Student: Which surface of the iron-sulfur cluster insertion protein ErpA from Syntrophus does this antibody Fv cover? I number each chain sequentially.

Target: MMILDVTEKADAAIRQFLENRTGSSTIRILRQNALGPGLAMVIDEPGEKDLTVTVRNIVFAINRDLLNKARPIRIDFVEYGGRKGFLLTSSLPTGGCG

Starting Fv: VH: QVQLQESGPGLVKPSETLSLTCTVSGFSVSKGDWHWVRQAPGKGLEWLGVIRNKGDTKYNTPFTSRLTISVDTSKNQFSLKLSSVTAADTAVYYCAREMNSGSLHWGQGTLVTVSS VL: EIVLTQSPDFQSVTPKEKVTITCRASQSIFYNLHWYQQKPDQSPKLLIKHGFILMSGIPSRFSGSGSGTDFTLTINSLEAEDAATYYCQQAFNGLVTFGQGTKLEIK

This is the structural model for those sequences.
Amino acid sequence: MMILDVTEKADAAIRQFLENRTGSSTIRILRQNALGPGLAMVIDEPGEKDLTVTVRNIVFAINRDLLNKARPIRIDFVEYGGRKGFLLTSSLPTGGCG
Amino acid sequence: QVQLQESGPGLVKPSETLSLTCTVSGFSVSKGDWHWVRQAPGKGLEWLGVIRNKGDTKYNTPFTSRLTISVDTSKNQFSLKLSSVTAADTAVYYCAREMNSGSLHWGQGTLVTVSS
Amino acid sequence: EIVLTQSPDFQSVTPKEKVTITCRASQSIFYNLHWYQQKPDQSPKLLIKHGFILMSGIPSRFSGSGSGTDFTLTINSLEAEDAATYYCQQAFNGLVTFGQGTKLEIK
Repeated sequence: MMILDVTEKADAAIRQFLENRTGSSTIRILRQNALGPGLAMVIDEPGEKDLTVTVRNIVFAINRDLLNKARPIRIDFVEYGGRKGFLLTSSLPTGGCG
Repeated sequence: QVQLQESGPGLVKPSETLSLTCTVSGFSVSKGDWHWVRQAPGKGLEWLGVIRNKGDTKYNTPFTSRLTISVDTSKNQFSLKLSSVTAADTAVYYCAREMNSGSLHWGQGTLVTVSS
Repeated sequence: EIVLTQSPDFQSVTPKEKVTITCRASQSIFYNLHWYQQKPDQSPKLLIKHGFILMSGIPSRFSGSGSGTDFTLTINSLEAEDAATYYCQQAFNGLVTFGQGTKLEIK
């Protein structure tokens, strides 16, 4: 079931972020309140209304209502303009509100 | 609710060892990552070091020769020892727990004065 | 080593004005930047984690933005109680660094 598509590059980069963590760590996906339809990915605890999804033994958390609006979500690790970073794409509208 | 309480002497003589203890309540010291941070009067925050749940330590570069951080699981405490102190080590010392985000949960701080 | 540089070092501000404080990291830390408020004789208080997530109990006039290397803390309509020193902090590389601090005073 491809609700959340995590590329091999993204999986490897996330594991590098997690390697020094002391307990169960969750990757939380959040909608920014800034301009644009952006999603952010952070290491945090799941929120009260989050669903969890496990991909290759990494636990992701995302608000249930947000997931319904944003699915499918794709997480990649890319190089753009000489910089490396995560790229999150989704079905969220591209109206410049985020 | 996790609580952190610093304790130790408020006055230390130059050249001696500053020794502080942080008592942890509401959480097992063996399961966390524990930091010491200090702040000289009127100055900014200065990270000293961390002891991680596996027992490994990392120290800020200026302190590597003088600083020891350790854990006592039987008392649910962790401790700081800073050797060969001078007046420059006068500061408020905070213990802190690292949260999953990498932000810190702070104790209340204790002033240590280094004076003859 | 990841260096955090805050701007400005000091700002004297009229109540109800908007205040902007910046923190620049010497390399990308993604969203791994946290903002603290410290009043005299108190421990630092976490305002914002991960650049934009407002902590519970913090007034909505505080907000944060940014990712990568450039981060901003905003106080929309300053109140007298907001006079304090503000710090940014990271722990992305397993070491902790703080910005040098930004002191806000009321005119």

Tutor: VL covers a largely hydrophobic patch formed by the target's strand residues L30, A40, V42 and F86 and its helix residue F17. Polar target loops border it: Q32 and D44 meet VL, while T22 and E45 meet VH. Every structure and outcome here is a computed view of the interface, with no laboratory measurement behind it.

Student: The first round is VH N100S, in CDR-H3. The asparagine lies against target E45 and hydrogen-bonds to it. What happens?

Tutor: Predicted affinity is about the same, so the parent sequence stays. Serine gives up E45, but its backbone hydrogen-bonds to target R21, which may be an even trade.

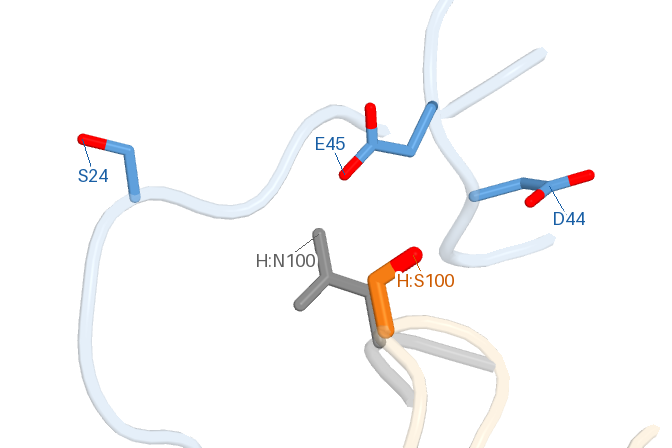
VH N100S, with the old side chain in gray, the new one in orange, and target S24, D44 and E45 in blue. Throughout, dashed lines are the polar contacts of just the one model drawn; only those that persist from model to model count as bonds in the text.

Student: And VH N100A, replacing that same partner of E45?

Tutor: Computed binding goes up, and this becomes the parent sequence. Alanine makes the backbone bond to R21 and also rests against target D44. Since serine makes that bond too, the small nonpolar side chain's fit at D44 is the likelier explanation.

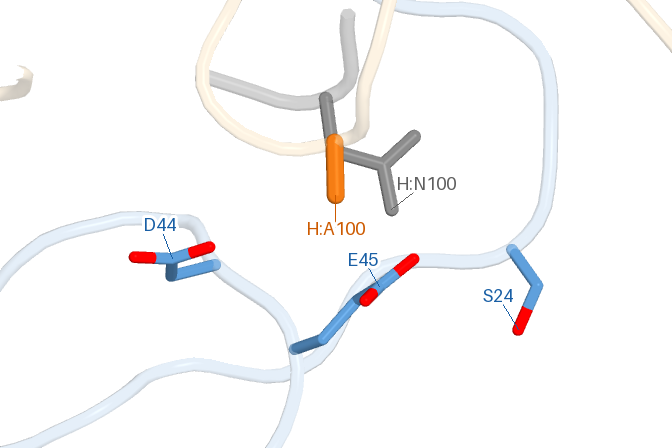
VH N100A beside target S24, D44 and E45.

Student: Next, VH R52Y/N53D comes with VL F52E. VH R52 leans on target T22, VH N53 grazes T22 and G23, and VL F52 covers target L30 and A40.

Tutor: Predicted affinity is far lower, and the variant cannot be placed on the target reliably enough to read contacts. A carboxylate facing nonpolar L30 and A40 is a plausible cause, though this round cannot separate the three mutations.

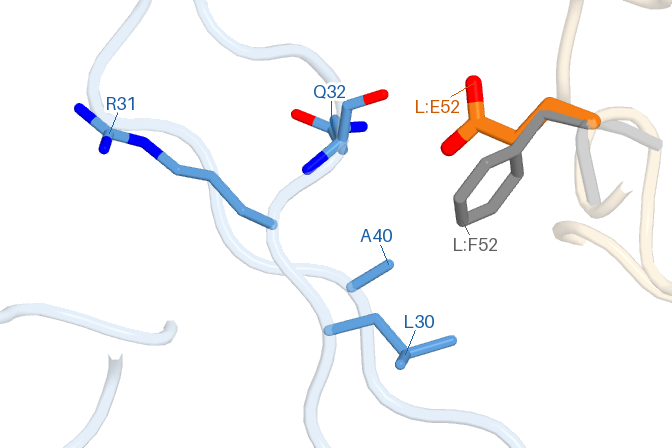
VL F52E laid onto the earlier design's pose, near target L30, R31, Q32 and A40.

Student: What about VH N53Y alone, where the CDR-H2 asparagine only skims target T22 and G23?

Tutor: Computed binding holds about level, and the mutation is not kept. Tyrosine settles against T22, but VH D33 loses its hydrogen bond to that threonine and VH R52 loses its contact there. Gain and losses may cancel.

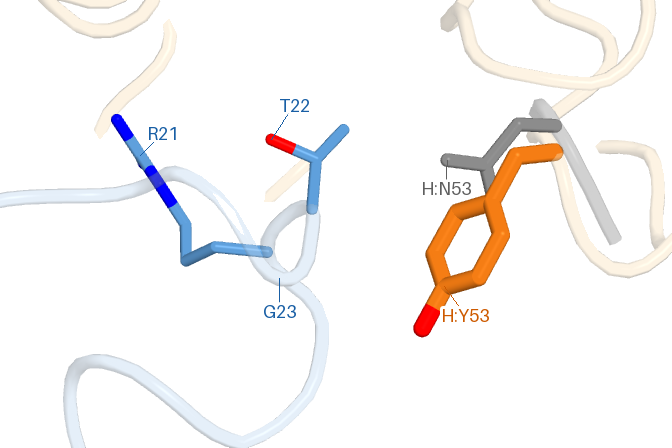
VH N53Y with target R21, T22 and G23.

Student: Now VH D33E/R52H with VL Y31M. Both VH residues contact target T22. VL Y31, in CDR-L1, hydrogen-bonds to target Q32 and lies across Q32, A40 and V42.

Tutor: The combination is expected to reduce affinity. Both new VH residues hydrogen-bond to T22, and VH A100 reaches target E45, but methionine retains only V42. I suspect the lost tyrosine contacts, although the mutations are not isolated here.

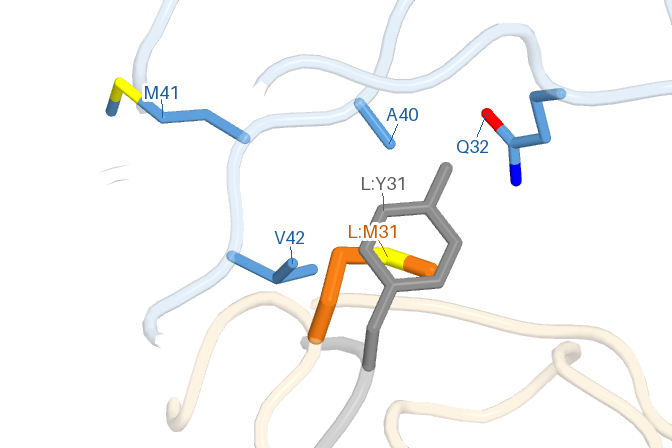
VL Y31M facing target Q32, A40, M41 and V42.

Student: VL F92, in CDR-L3, sits against target F17. How does F92M fare?

Tutor: Predicted affinity is essentially unchanged, and phenylalanine stays. Methionine also meets F17, suggesting that a flexible hydrophobic side chain can stand in for the ring here.

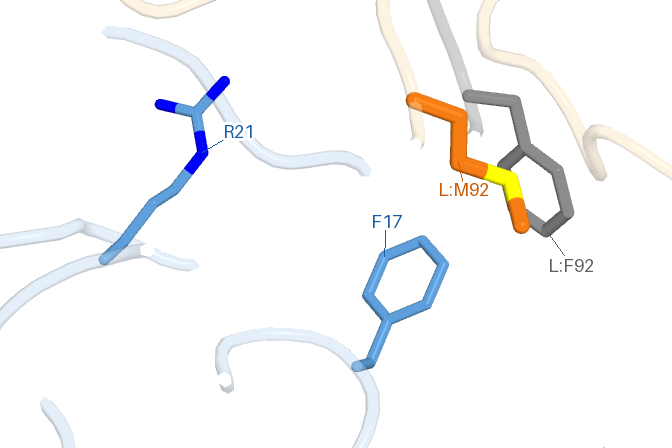
VL F92M near target F17 and R21.

Student: And VL F52V, changing the CDR-L2 ring that covers target L30 and A40?

Tutor: Computed binding goes down sharply, and no dependable bound arrangement emerges. Valine is hydrophobic but short and branched, so it probably cannot span the surface that the ring covers.

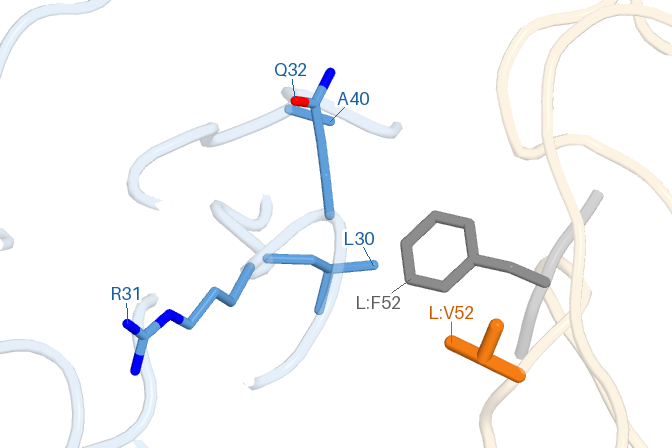
VL F52V with target L30, R31, Q32 and A40.

Student: VL K49 is a framework residue forming a salt bridge with target D44. What does K49R do?

Tutor: It leaves predicted affinity about where it is, so lysine remains. Arginine keeps the bridge but brings its charge near the target's positive R28. Meanwhile VH A100 gains contact with E45 and loses its backbone bond to R21. Either cation seems able to serve D44.

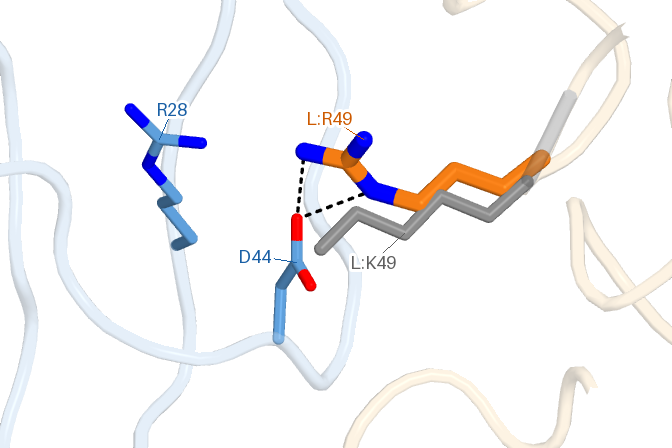
VL K49R alongside target R28 and D44.

Student: The next round is VH D33S/N53R/K54N. D33, in CDR-H1, hydrogen-bonds to target T22, N53 brushes T22 and G23, and K54 has no consistent partner.

Tutor: Together they are expected to enhance affinity, and all three enter the parent sequence. Their own contacts are faint: S33 and N54 graze T22, and R53 skims target T22, G23 and S24. Elsewhere, VH A100 gains contact with target E45, and VL H50 gains a hydrogen bond to target D44. The benefit may come from a subtle reseating of the Fv, and no single mutation can claim it.

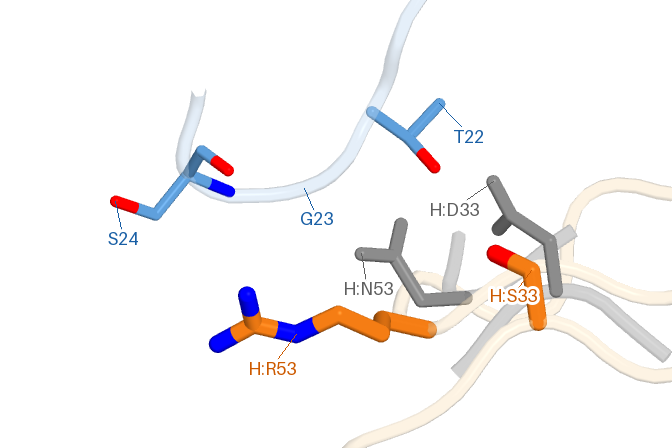
VH D33S/N53R by target T22, G23 and S24.

Student: Then VH S33D/S101T with VL Y31Q? VH S33 lightly touches target T22, and VH S101 does the same to R21, I43 and D44. VL Y31 still holds Q32, A40 and V42.

Tutor: Predicted affinity is much lower. The new VH residues make only glancing contacts, and glutamine keeps just A40. Target R21 gains a salt bridge with VH E98 and a hydrogen bond from the backbone of VL A91, apparently without compensating. Losing the tyrosine probably matters, but the VH mutations may contribute.

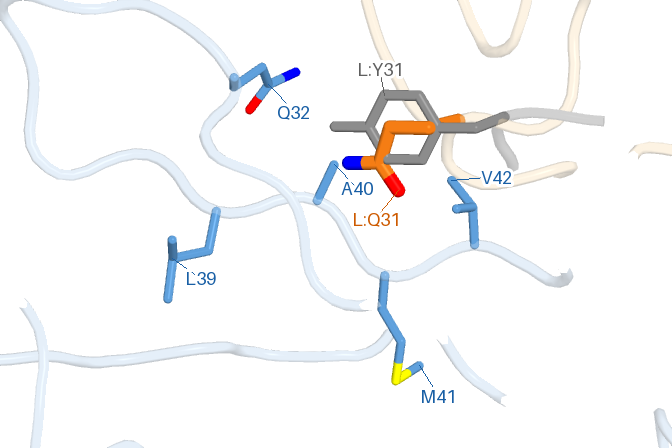
VL Y31Q among target Q32, L39, A40, M41 and V42.

Student: In the parent sequence, VL F30 of CDR-L1 rests on target F86. What about F30W?

Tutor: Computed binding goes down, even though tryptophan reaches target F17 and M41 as well as F86. The contacts do not explain this. Perhaps the larger ring fits awkwardly.

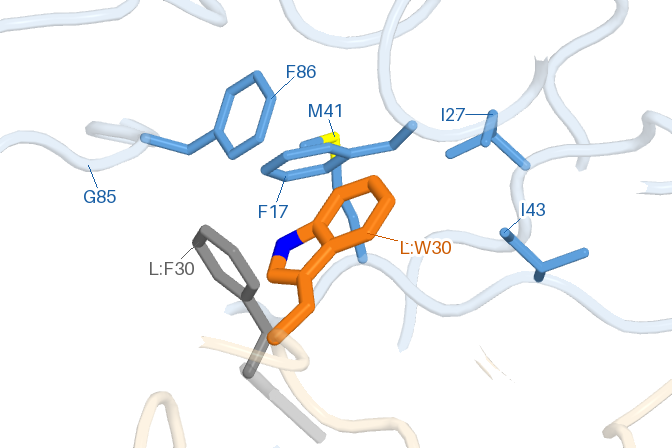
VL F30W with target residues including F17, M41 and F86.

Student: How about VL F52M? The phenylalanine now lies over target L30, Q32 and A40.

Tutor: That is expected to reduce affinity greatly. Methionine holds only L30. Although VL K49 adds contact with D44, the hydrogen bonds from VH A100 to R21 and VL H50 to D44 disappear, and VL F30 leaves F86. Taken with the valine result, this suggests that the flat ring helps seat the whole interface.

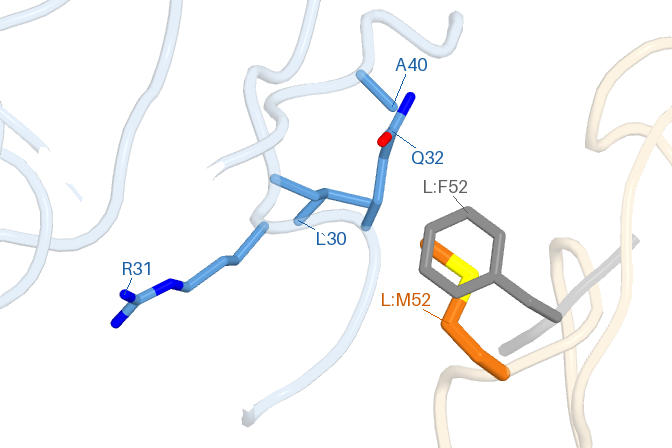
VL F52M beside target L30, R31, Q32 and A40.

Student: What does VL Y31M do by itself, replacing the tyrosine that bonds to target Q32 and covers A40 and V42?

Tutor: Predicted affinity is lower. Methionine again touches only V42, while VL F52 picks up target R31. With the mutation isolated, it looks more likely that tyrosine's combination of a broad ring and a polar tip suits this spot.

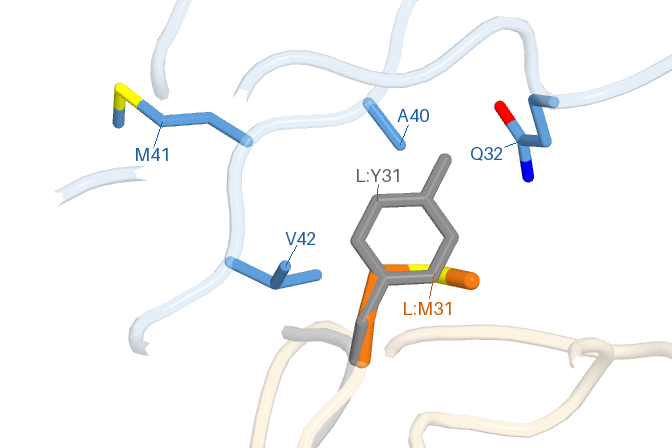
VL Y31M near target Q32, A40, M41 and V42.

Student: And VL F30I, at the ring that contacts target F86?

Tutor: Computed binding goes down. Isoleucine meets target F17 instead of F86. Since both a larger and a smaller hydrophobic residue fall short, shape probably counts here as well as hydrophobicity.

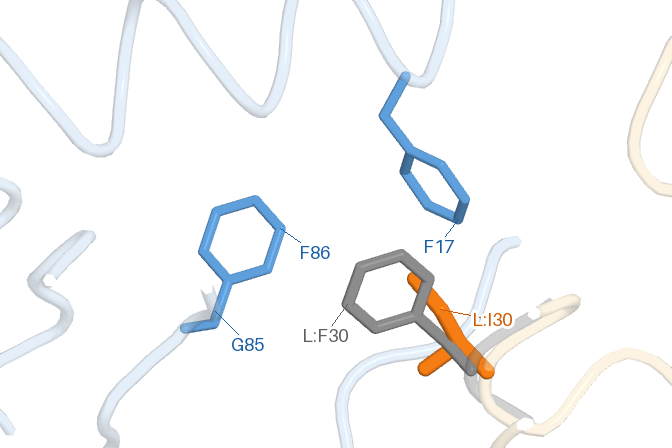
VL F30I with target F17, G85 and F86.

Student: VL I53, in CDR-L2, presses against target L30. What follows from I53V?

Tutor: Predicted affinity is higher, and valine joins the parent sequence. It only grazes L30, and VL H50 loses its hydrogen bond to the backbone of target I43. Those changes offer no clear reason for the gain.

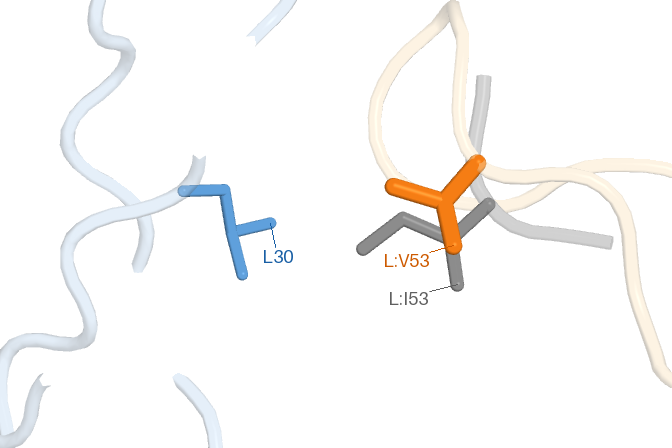
VL I53V next to target L30.

Student: On that parent sequence, what about VL Y31E? The tyrosine bonds to target Q32 and lies on A40 and V42.

Tutor: It is expected to reduce affinity, so tyrosine stays. Glutamate contacts A40 but loses V42 and the Q32 bond. Like methionine and glutamine, it seems unable to do both of tyrosine's jobs, and its charge may be unwelcome on this nonpolar surface.

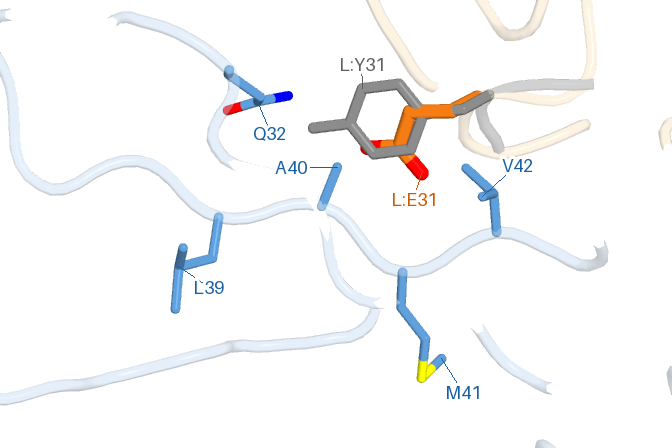
VL Y31E facing target Q32, L39, A40, M41 and V42.

Student: Which design comes out best overall?

Tutor: The one carrying VH D33S/N53R/K54N/N100A and VL I53V. Its predicted affinity is far higher than that of the starting Fv, and its interface is modelled with moderate confidence.

Its sequence is: VH: QVQLQESGPGLVKPSETLSLTCTVSGFSVSKGSWHWVRQAPGKGLEWLGVIRRNGDTKYNTPFTSRLTISVDTSKNQFSLKLSSVTAADTAVYYCAREMASGSLHWGQGTLVTVSS VL: EIVLTQSPDFQSVTPKEKVTITCRASQSIFYNLHWYQQKPDQSPKLLIKHGFVLMSGIPSRFSGSGSGTDFTLTINSLEAEDAATYYCQQAFNGLVTFGQGTKLEIK

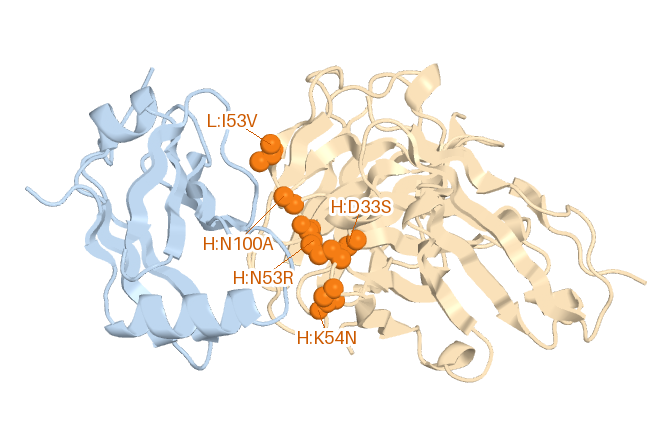
The whole final complex, with the target in pale blue, the binder in pale orange and side chains that differ from the start as orange spheres.

Student: So what does this target want from a binder?

Tutor: The predictions favor aromatic VL residues over the hydrophobic patch: F52 on target L30, Q32 and A40, Y31 on A40 and V42 with a hydrogen bond to Q32, and F30 on F17 and F86. VL position 92 accepts phenylalanine or methionine against F17, and VL position 53 does better with valine than isoleucine.

At target D44 and E45, they favor a positive charge at VL position 49, a hydrogen bond from VL H50, and a compact alanine at VH position 100, whose backbone bonds to target R21. Near the target's T22 loop, they favor VH S33, R53 and N54 as a set.

They argue against trading the rings at VL positions 31 and 52 for the aliphatic, polar or acidic side chains tried, and against resizing VL F30. Extra contacts alone are no assurance of higher predicted affinity.